# Reading a nanobody interface, edit by edit

Our target is aspartate 1-decarboxylase from Thermoproteaceae.

Target sequence: MPVLLRAKAHGLVVTGKNLHYEGSLTLGRDIIEAAGFYPLEKVEVYNVTNGARFTTYVIPGRPGEVVLNGAAARLGEVGDVIIVAAYECVANPASHIATIAIFEGNKLKEVRKISLSDMY

Starting nanobody, numbered sequentially along the chain: QVQLVESGGALVQPGGSLRLSCAASGFTYKFVVERWYRQAPGKEREWVAGITSTIDSTSYEDSVEGRFTISRDDARNTVYLQMNSLKPEDTAVYYCTKLRLINSGEGVEEYWGQGTQVTVSS

Backbone model:
């Protein structure tokens, strides 16, 4: 079974960091809902500003928050722009749909749905 | 073309206050992050303060927290740095930056001003 993109959020701006907290990514509940993530979900984080990439999990926060916790705090600064991606094992790739949520100022601007068939 | 112009730098006595301004012109897009940096003679440029456009989340370098306040006025396309309780070690050229998203949030573009001099001495 291939591992395919399930959900991806673009244009998120880091609003805080907490080096002395358990490793995680805090995302505002509004961001989680708009992007289709789940609390505790494993995510890949791509820091557009500095090129860092790391894996962590999502915890819910206040609306518009994006906080790098624990070791993640060493991989970015407040004001950095990140991409957050979730992947899943897919038994039927032909029917798979991924969600792309595009943010500006940590507010949802656009949602795209992408099917595997759109790639052919 | 985007131009950022800092102003408000001056000579001030220790304990004094200044308000720096950074006005932007020549743009048709929204900035998502504004920051202040400073550079003292013979030292590396260092981050001072930042503000995001979402919940107006602010952050400060430890040595200025509680003394400096960053703010913005979207109607005037201006970001400010209110500096209180100034110390000689705050002497530096202060730069503002503004950052926008490009490529649907897959990239960023950052603009810099030319700086304004702040000198704190008795």
């Amino acid at each position: 079974m291939p591992v395919l993109l399930r959900a991806k959020a673009h244009g998120l701006v880091v609003t805080g960091k907490n080096l002395h907290y358990e490793g995680s990514l805090t995302l505002g509940r509004d961001i989680i809902e708009a992007a289709g993530f789940y609390p505790l979900e494993k995510v890949e984080v791509y820091n557009v500003t500095n090129g860092a990439r790391f894996t962590t999990y999502v915890i819910p926060g206040r609306p518009g928050e994006v906080v790098l916790n624990g070791a993640a705090a060493r991989l970015g600064e407040v004001g950095d722009v990140i991409i957050v991606a979730a992947y899943e094992c897919v038994a039927n790739p032909a029917s798979h749909i991924a969600t792309i949520a595009i943010f500006e100022g940590n507010k949802l601007k656009e949602v795209r749905k992408i099917s595997l068939s759109d790639m052919y | 073309q985007v131009q950022l112009v800092e102003s408000g730098g001056a000579l001030v006595q220790p304990g004094g206050s200044l308000r720096l301004s950074c006005a932007a012109s020549g743009f048709t897009y929204k900035f998502v992050v504004e920051r202040w940096y400073r550079q003292a003679p013979g030292k590396e440029r260092e981050w001072v303060a930042g503000i995001t456009s979402t919940i107006d989340s602010t952050s400060y370098e430890d040595s200025v927290e509680g003394r400096f306040t960053i703010s913005r006025d979207d109607a005037r396309n201006t970001v400010y740095l209110q500096m209180n309780s100034l110390k000689p070690e705050d002497t530096a050229v202060y730069y503002c930056t503004k950052l926008r998203l490009i490529n649907s949030g897959e990239g960023v573009e950052e603009y810099w001003g030319q700086g304004t001099q702040v000198t704190v001495s008795s």

Every structure and binding outcome we discuss is a computational prediction rather than a measurement.

## Design 1

We begin with G105I in the binder's CDR3, where the glycine just grazes target H10, G11, V48, V81 and I83. The modelled interaction gets much weaker, so the start remains the running best. The variant cannot be placed reliably, and I suspect this spot has no room for a branched side chain.

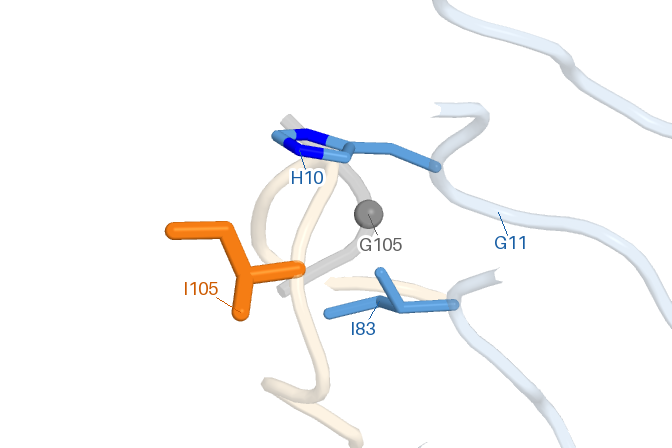
G105I laid onto the earlier pose, with the old residue gray, the new one orange, and target H10, G11 and I83 blue. Each close-up shows one of several predicted models, with close polar atoms joined by dashes; some don't hold up in repeat predictions, and the text doesn't count them.

## Design 2

Next comes K30N/S104D. In CDR1, K30 brushes target E104; in CDR3, S104 makes a backbone hydrogen bond to target H10 and rests on I102. The modelled interaction gets stronger, and we carry both edits forward.

N30 now hydrogen-bonds to target E104, while D104 keeps the serine's contacts and adds a salt bridge to target R112. Either new polar pairing could explain the gain.

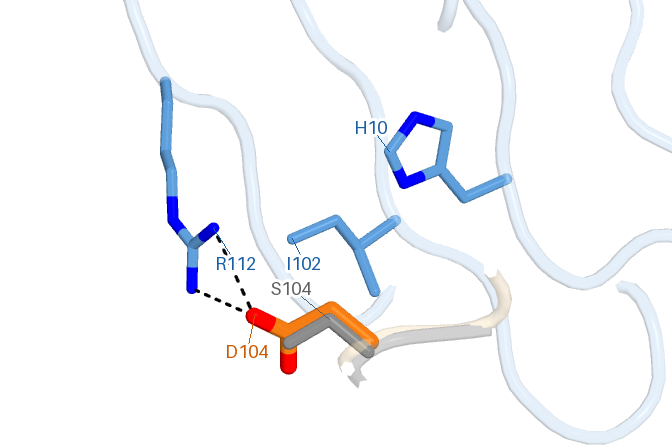
S104D beside target H10, I102 and R112.

## Design 3

L101N/E106D changes two CDR3 residues. L101 lies against target G11 and V81, and E106 forms a salt bridge with target K8 and a hydrogen bond with H10. The result is a far weaker modelled interaction, with no dependable pose. Making a hydrophobic contact polar could be costly, as could shortening the acid's reach.

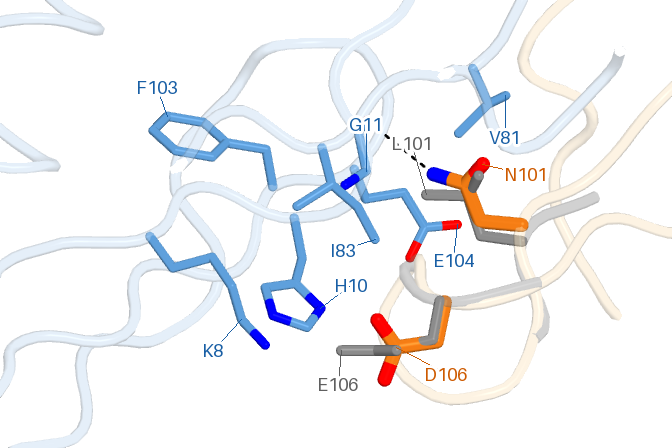
L101N/E106D among target K8, H10, G11, V81, I83, F103 and E104.

## Design 4

Now consider S53P in CDR2, where the serine hardly reaches target G105. The modelled interaction becomes much stronger, giving us a new running best.

The proline itself makes no lasting target contact, but the interface shifts. Binder V32 gains packing on target E104 and G105, and binder W47 on target V78, while binder T52, T54 and S57 lose contacts with target V13, N106 and T15, respectively. Proline restricts the backbone, so it may hold the loop in a better-fitting shape.

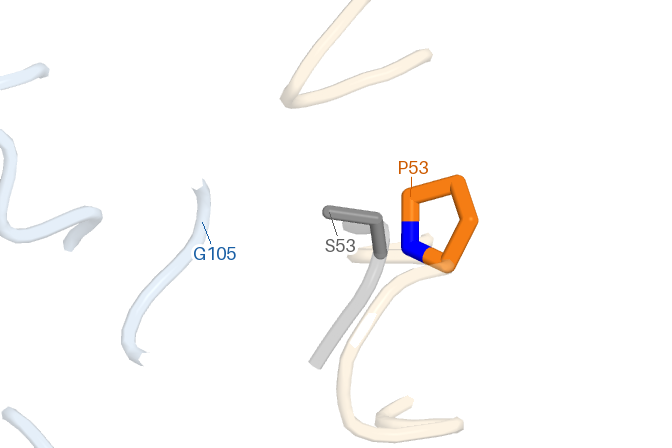
S53P near target G105.

## Design 5

What about I55Y? This CDR2 isoleucine sits against target G64 and N106. The modelled interaction weakens, and we keep I55. The tyrosine only skims target K107, and although binder S59 gains contact with target V78, binder V32 and T52 lose their packing around target G105. The ring probably fits this surface less well.

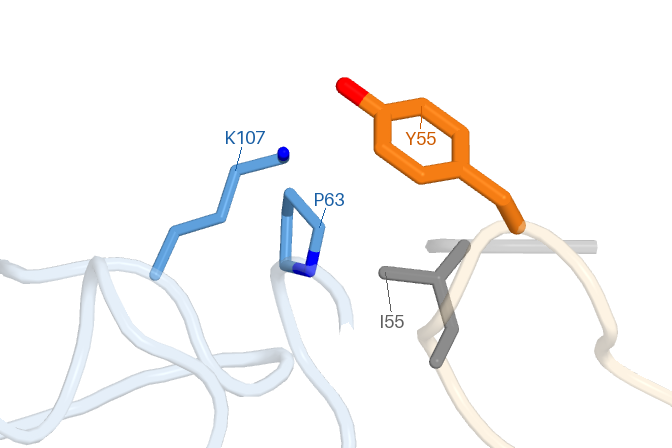
I55Y with target P63 and K107, the old binder laid onto the new pose.

## Design 6

Next door, T54N replaces a threonine that hydrogen-bonds to the backbone of target G105. The modelled interaction stays about the same, and the running best stands. Asparagine bonds to the backbone of target E104 instead and leans on G105, apparently an even trade.

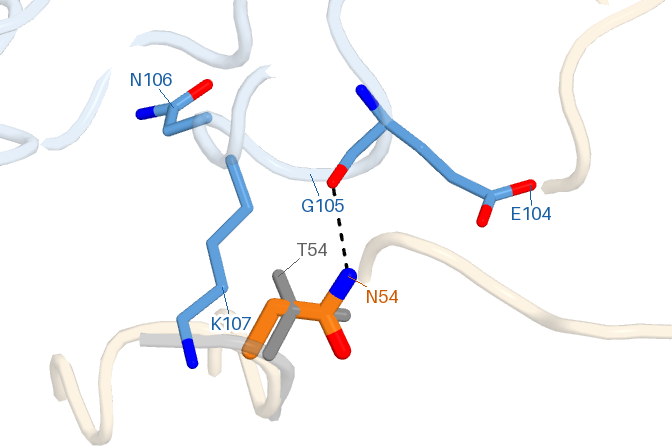
T54N alongside target E104, G105, N106 and K107.

## Design 7

I55T/E106L alters both the CDR2 contact with target G64 and N106 and the CDR3 acid paired with target K8 and H10. Here the modelled interaction gets much weaker. T55 finds no stable partner, L106 retains only packing on target H10, and binder V32 leaves target G105. Lost packing and lost polar bonds may both contribute.

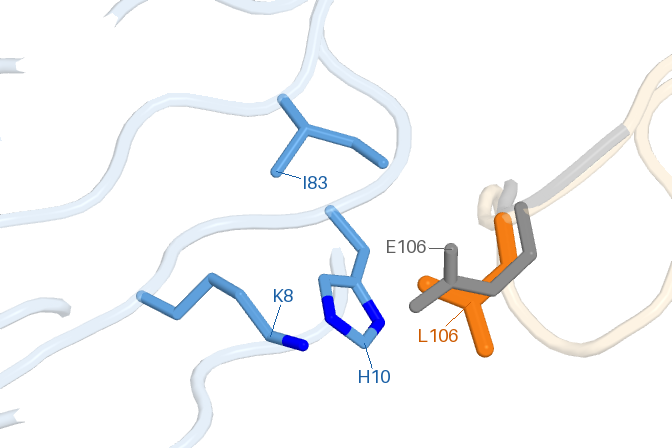
E106L facing target K8, H10 and I83.

## Design 8

I55Y/L101W introduces two aromatic rings. In the running best, I55 touches target G64 and N106, and L101 touches target G11, V81 and E104. The modelled interaction weakens sharply, leaving no trustworthy pose. Since I55Y alone costs less, tryptophan probably adds to the damage, perhaps through its bulk.

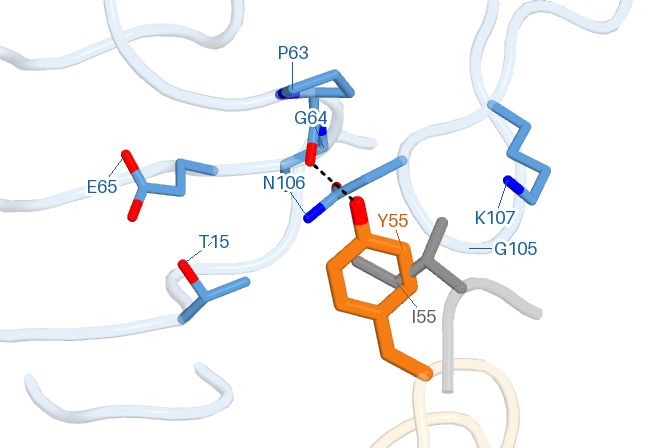
I55Y amid target T15, P63, G64, E65, G105, N106 and K107.

## Design 9

With I55S/E106L, serine replaces the isoleucine on target G64 and N106, and leucine replaces the glutamate on target K8 and H10. We get a much weaker modelled interaction. There is no reliable structure to inspect, but serine plausibly offers too little nonpolar surface, and the missing salt bridge may compound that.

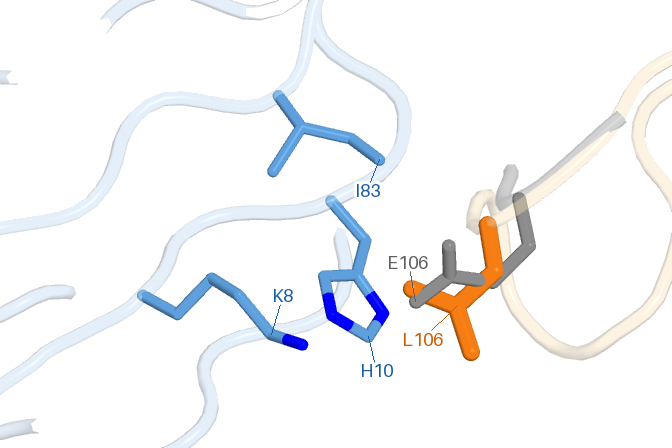
E106L with target K8, H10 and I83.

## Design 10

V33I/V108N changes two valines: V33 in CDR1 lies on target V13 and G79, and V108 in CDR3 on target V48 and V81. The modelled interaction comes out far weaker, and the binder's placement is uncertain. Crowding at position 33 is one possible cause; a polar amide facing two target valines is another.

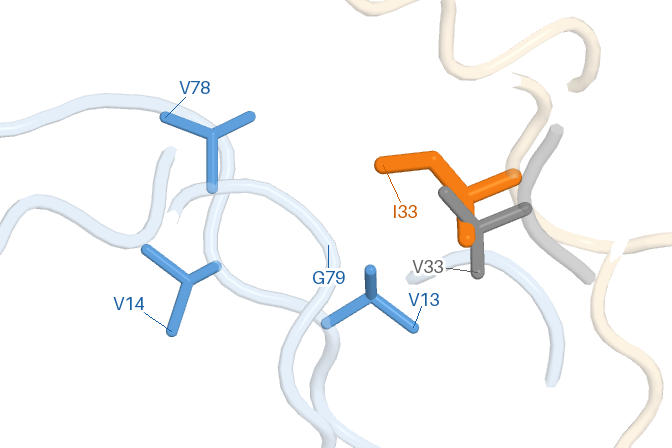
V33I near target V13, V14, V78 and G79.

## Design 11

Now take V33L alone, at that same contact with target V13 and G79. This edit makes the modelled interaction much weaker. Leucine still touches both partners, but binder R35 loses its hold on target V78, G79 and D80. One extra carbon and a different branch point seem enough to dislodge a neighbor.

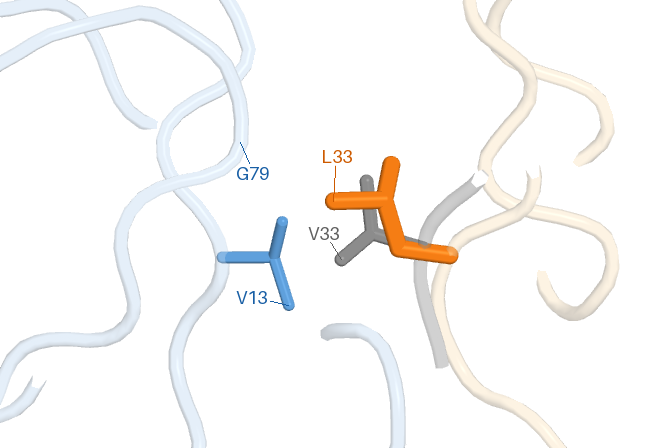
V33L against target V13 and G79.

## Design 12

R35N/D104Q removes two charges. In CDR1, R35 hydrogen-bonds to the backbone of target V78, rests on G79 and forms a salt bridge with D80. Binder D104 pairs with target K109 and R112, besides contacting H10 and I102. The modelled interaction gets far weaker.

N35 scarcely reaches target V78 and G79. Q104 keeps the backbone bond to target H10 and hydrogen-bonds to R112, and binder T54 gains a bond to the backbone of target E104. These presumably cannot replace the salt bridges, though we cannot divide the loss between the edits.

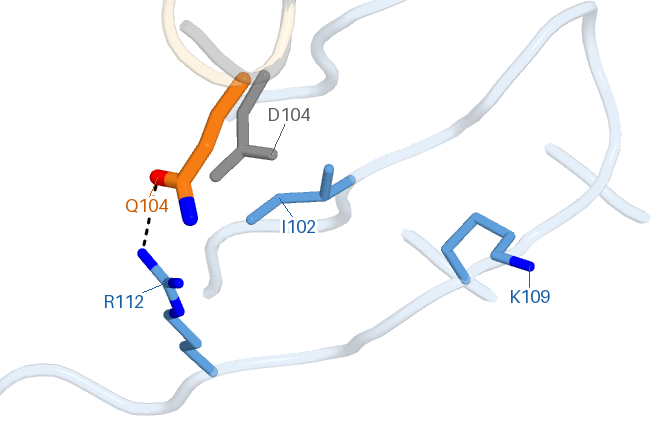
D104Q beside target I102, K109 and R112.

## Design 13

In R35V/G105M, valine replaces the arginine on target V78, G79 and D80, and methionine replaces the CDR3 glycine close to target G11, V48, V81 and I83. The modelled interaction is much weaker, and no convincing pose emerges. A lost salt bridge and crowding at the glycine's position are both plausible causes.

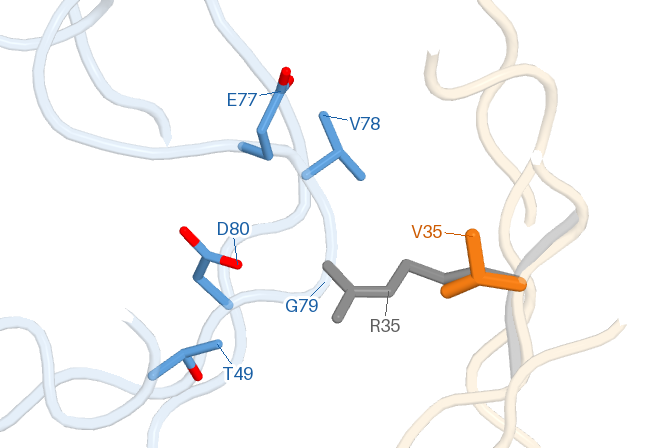
R35V laid onto the earlier pose, with target T49, E77, V78, G79 and D80.

## Design 14

Y29F/T52I involves a CDR1 tyrosine with no persistent target contact and a CDR2 threonine resting on target G105. The modelled interaction strengthens, and both edits join the running best.

F29 still has no steady partner, whereas I52 spans target V13, T15 and G105. That broader packing is a tempting explanation, but neither edit is tested alone.

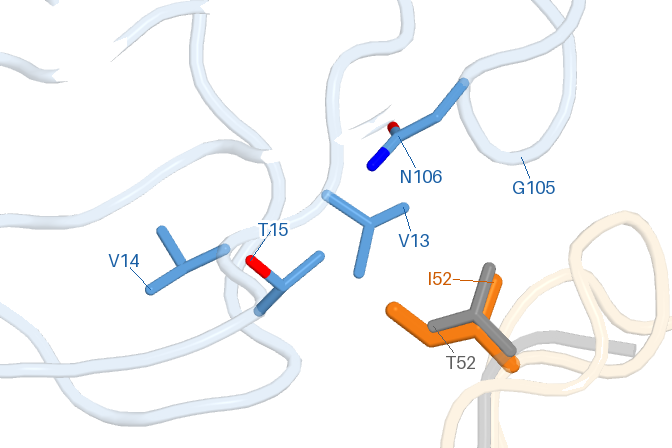
T52I among target V13, V14, T15, G105 and N106.

## Design 15

We turn to V32L/I55H. V32, in CDR1, meets target E104 and G105, while I55 now meets target G64, N106 and K107. The pair leaves the modelled interaction much weaker.

L32 moves to target V13, and H55 lies on target T15 and G64. Binder I52 loses its packing on target G105, binder T54 its hydrogen bond there, and binder D104 its salt bridge to target K109. The new side chains may be nudging the binder out of position.

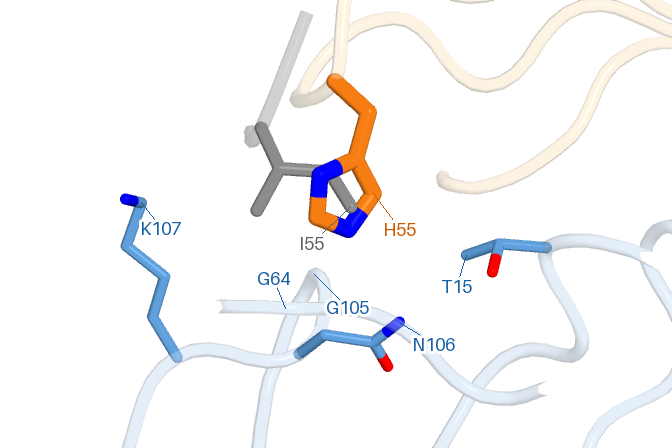
I55H with target T15, G64, G105, N106 and K107.

## Design 16

E106Q/V108L neutralizes the acid bound to target K8 and H10 and enlarges the valine on target V48 and V81. The modelled interaction gets weaker. L108 adds target T49 to its contacts, but Q106 merely rests against target H10 and I83. Binder L101 also leaves target E104, and binder D104 loses its bridge to target K109. The extra packing apparently falls short of covering those losses.

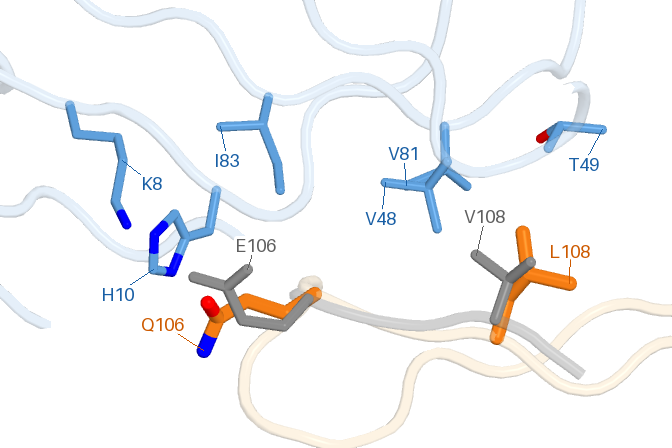
E106Q/V108L amid target K8, H10, V48, T49, V81 and I83.

## Design 17

T54S/E106L changes the threonine bonded to the backbone of target G105 and the glutamate paired with target K8 and H10. The modelled interaction is essentially unchanged, so we keep the running best.

S54 preserves the threonine's contacts and adds a backbone hydrogen bond to target K107, while L106 only touches target H10. The K8 salt bridge is evidently dispensable here. Perhaps serine compensates, or perhaps the position 55 edits account for much of the loss in designs 7 and 9.

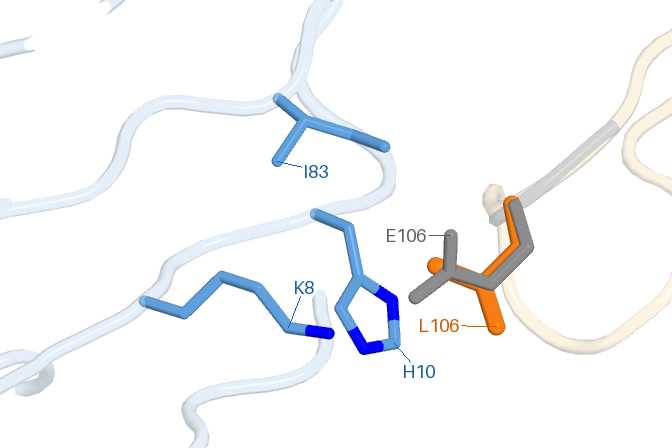
E106L next to target K8, H10 and I83.

## What this target wants

The overall best is design 14, carrying Y29F/K30N/T52I/S53P/S104D. Its interface is confidently predicted, and its modelled interaction is much stronger than the start's.

Its sequence: QVQLVESGGALVQPGGSLRLSCAASGFTFNFVVERWYRQAPGKEREWVAGIIPTIDSTSYEDSVEGRFTISRDDARNTVYLQMNSLKPEDTAVYYCTKLRLINDGEGVEEYWGQGTQVTVSS

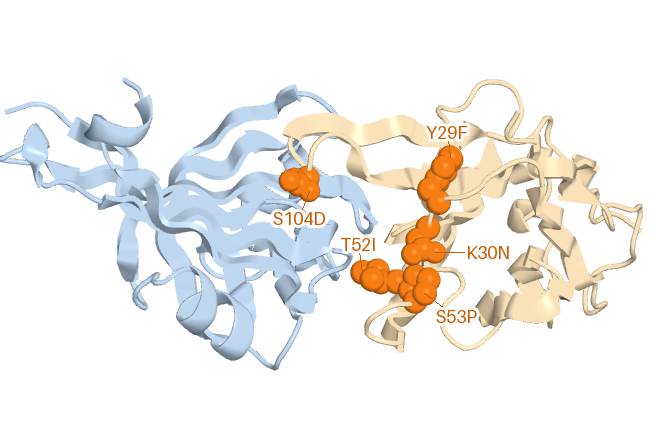
The whole final complex, with the target pale blue, the binder pale orange, and side chains that differ from the start as orange spheres.

In CDR1, the predictions favor compact valines at 32 and 33, with R35 reaching target D80 and the V78 backbone. In CDR2, they favor proline at 53, a small hydrogen-bonding residue at 54, and isoleucine at 55 against target G64, N106 and K107. Isoleucine at 52, covering target V13 and T15, is favored in company with F29.

In CDR3, they favor medium-sized hydrophobic residues, L101 and V108, around target V81, and an acid at 104 facing target K109 and R112, though that acid arrives together with N30. Glutamate at 106 suits target K8 and H10 but can be replaced in at least one setting.

The predictions argue most directly against isoleucine in place of binder G105, leucine at 33 and tyrosine at 55. Paired edits also caution against removing the charges at 35 and 104, or making 55, 101 or 108 polar.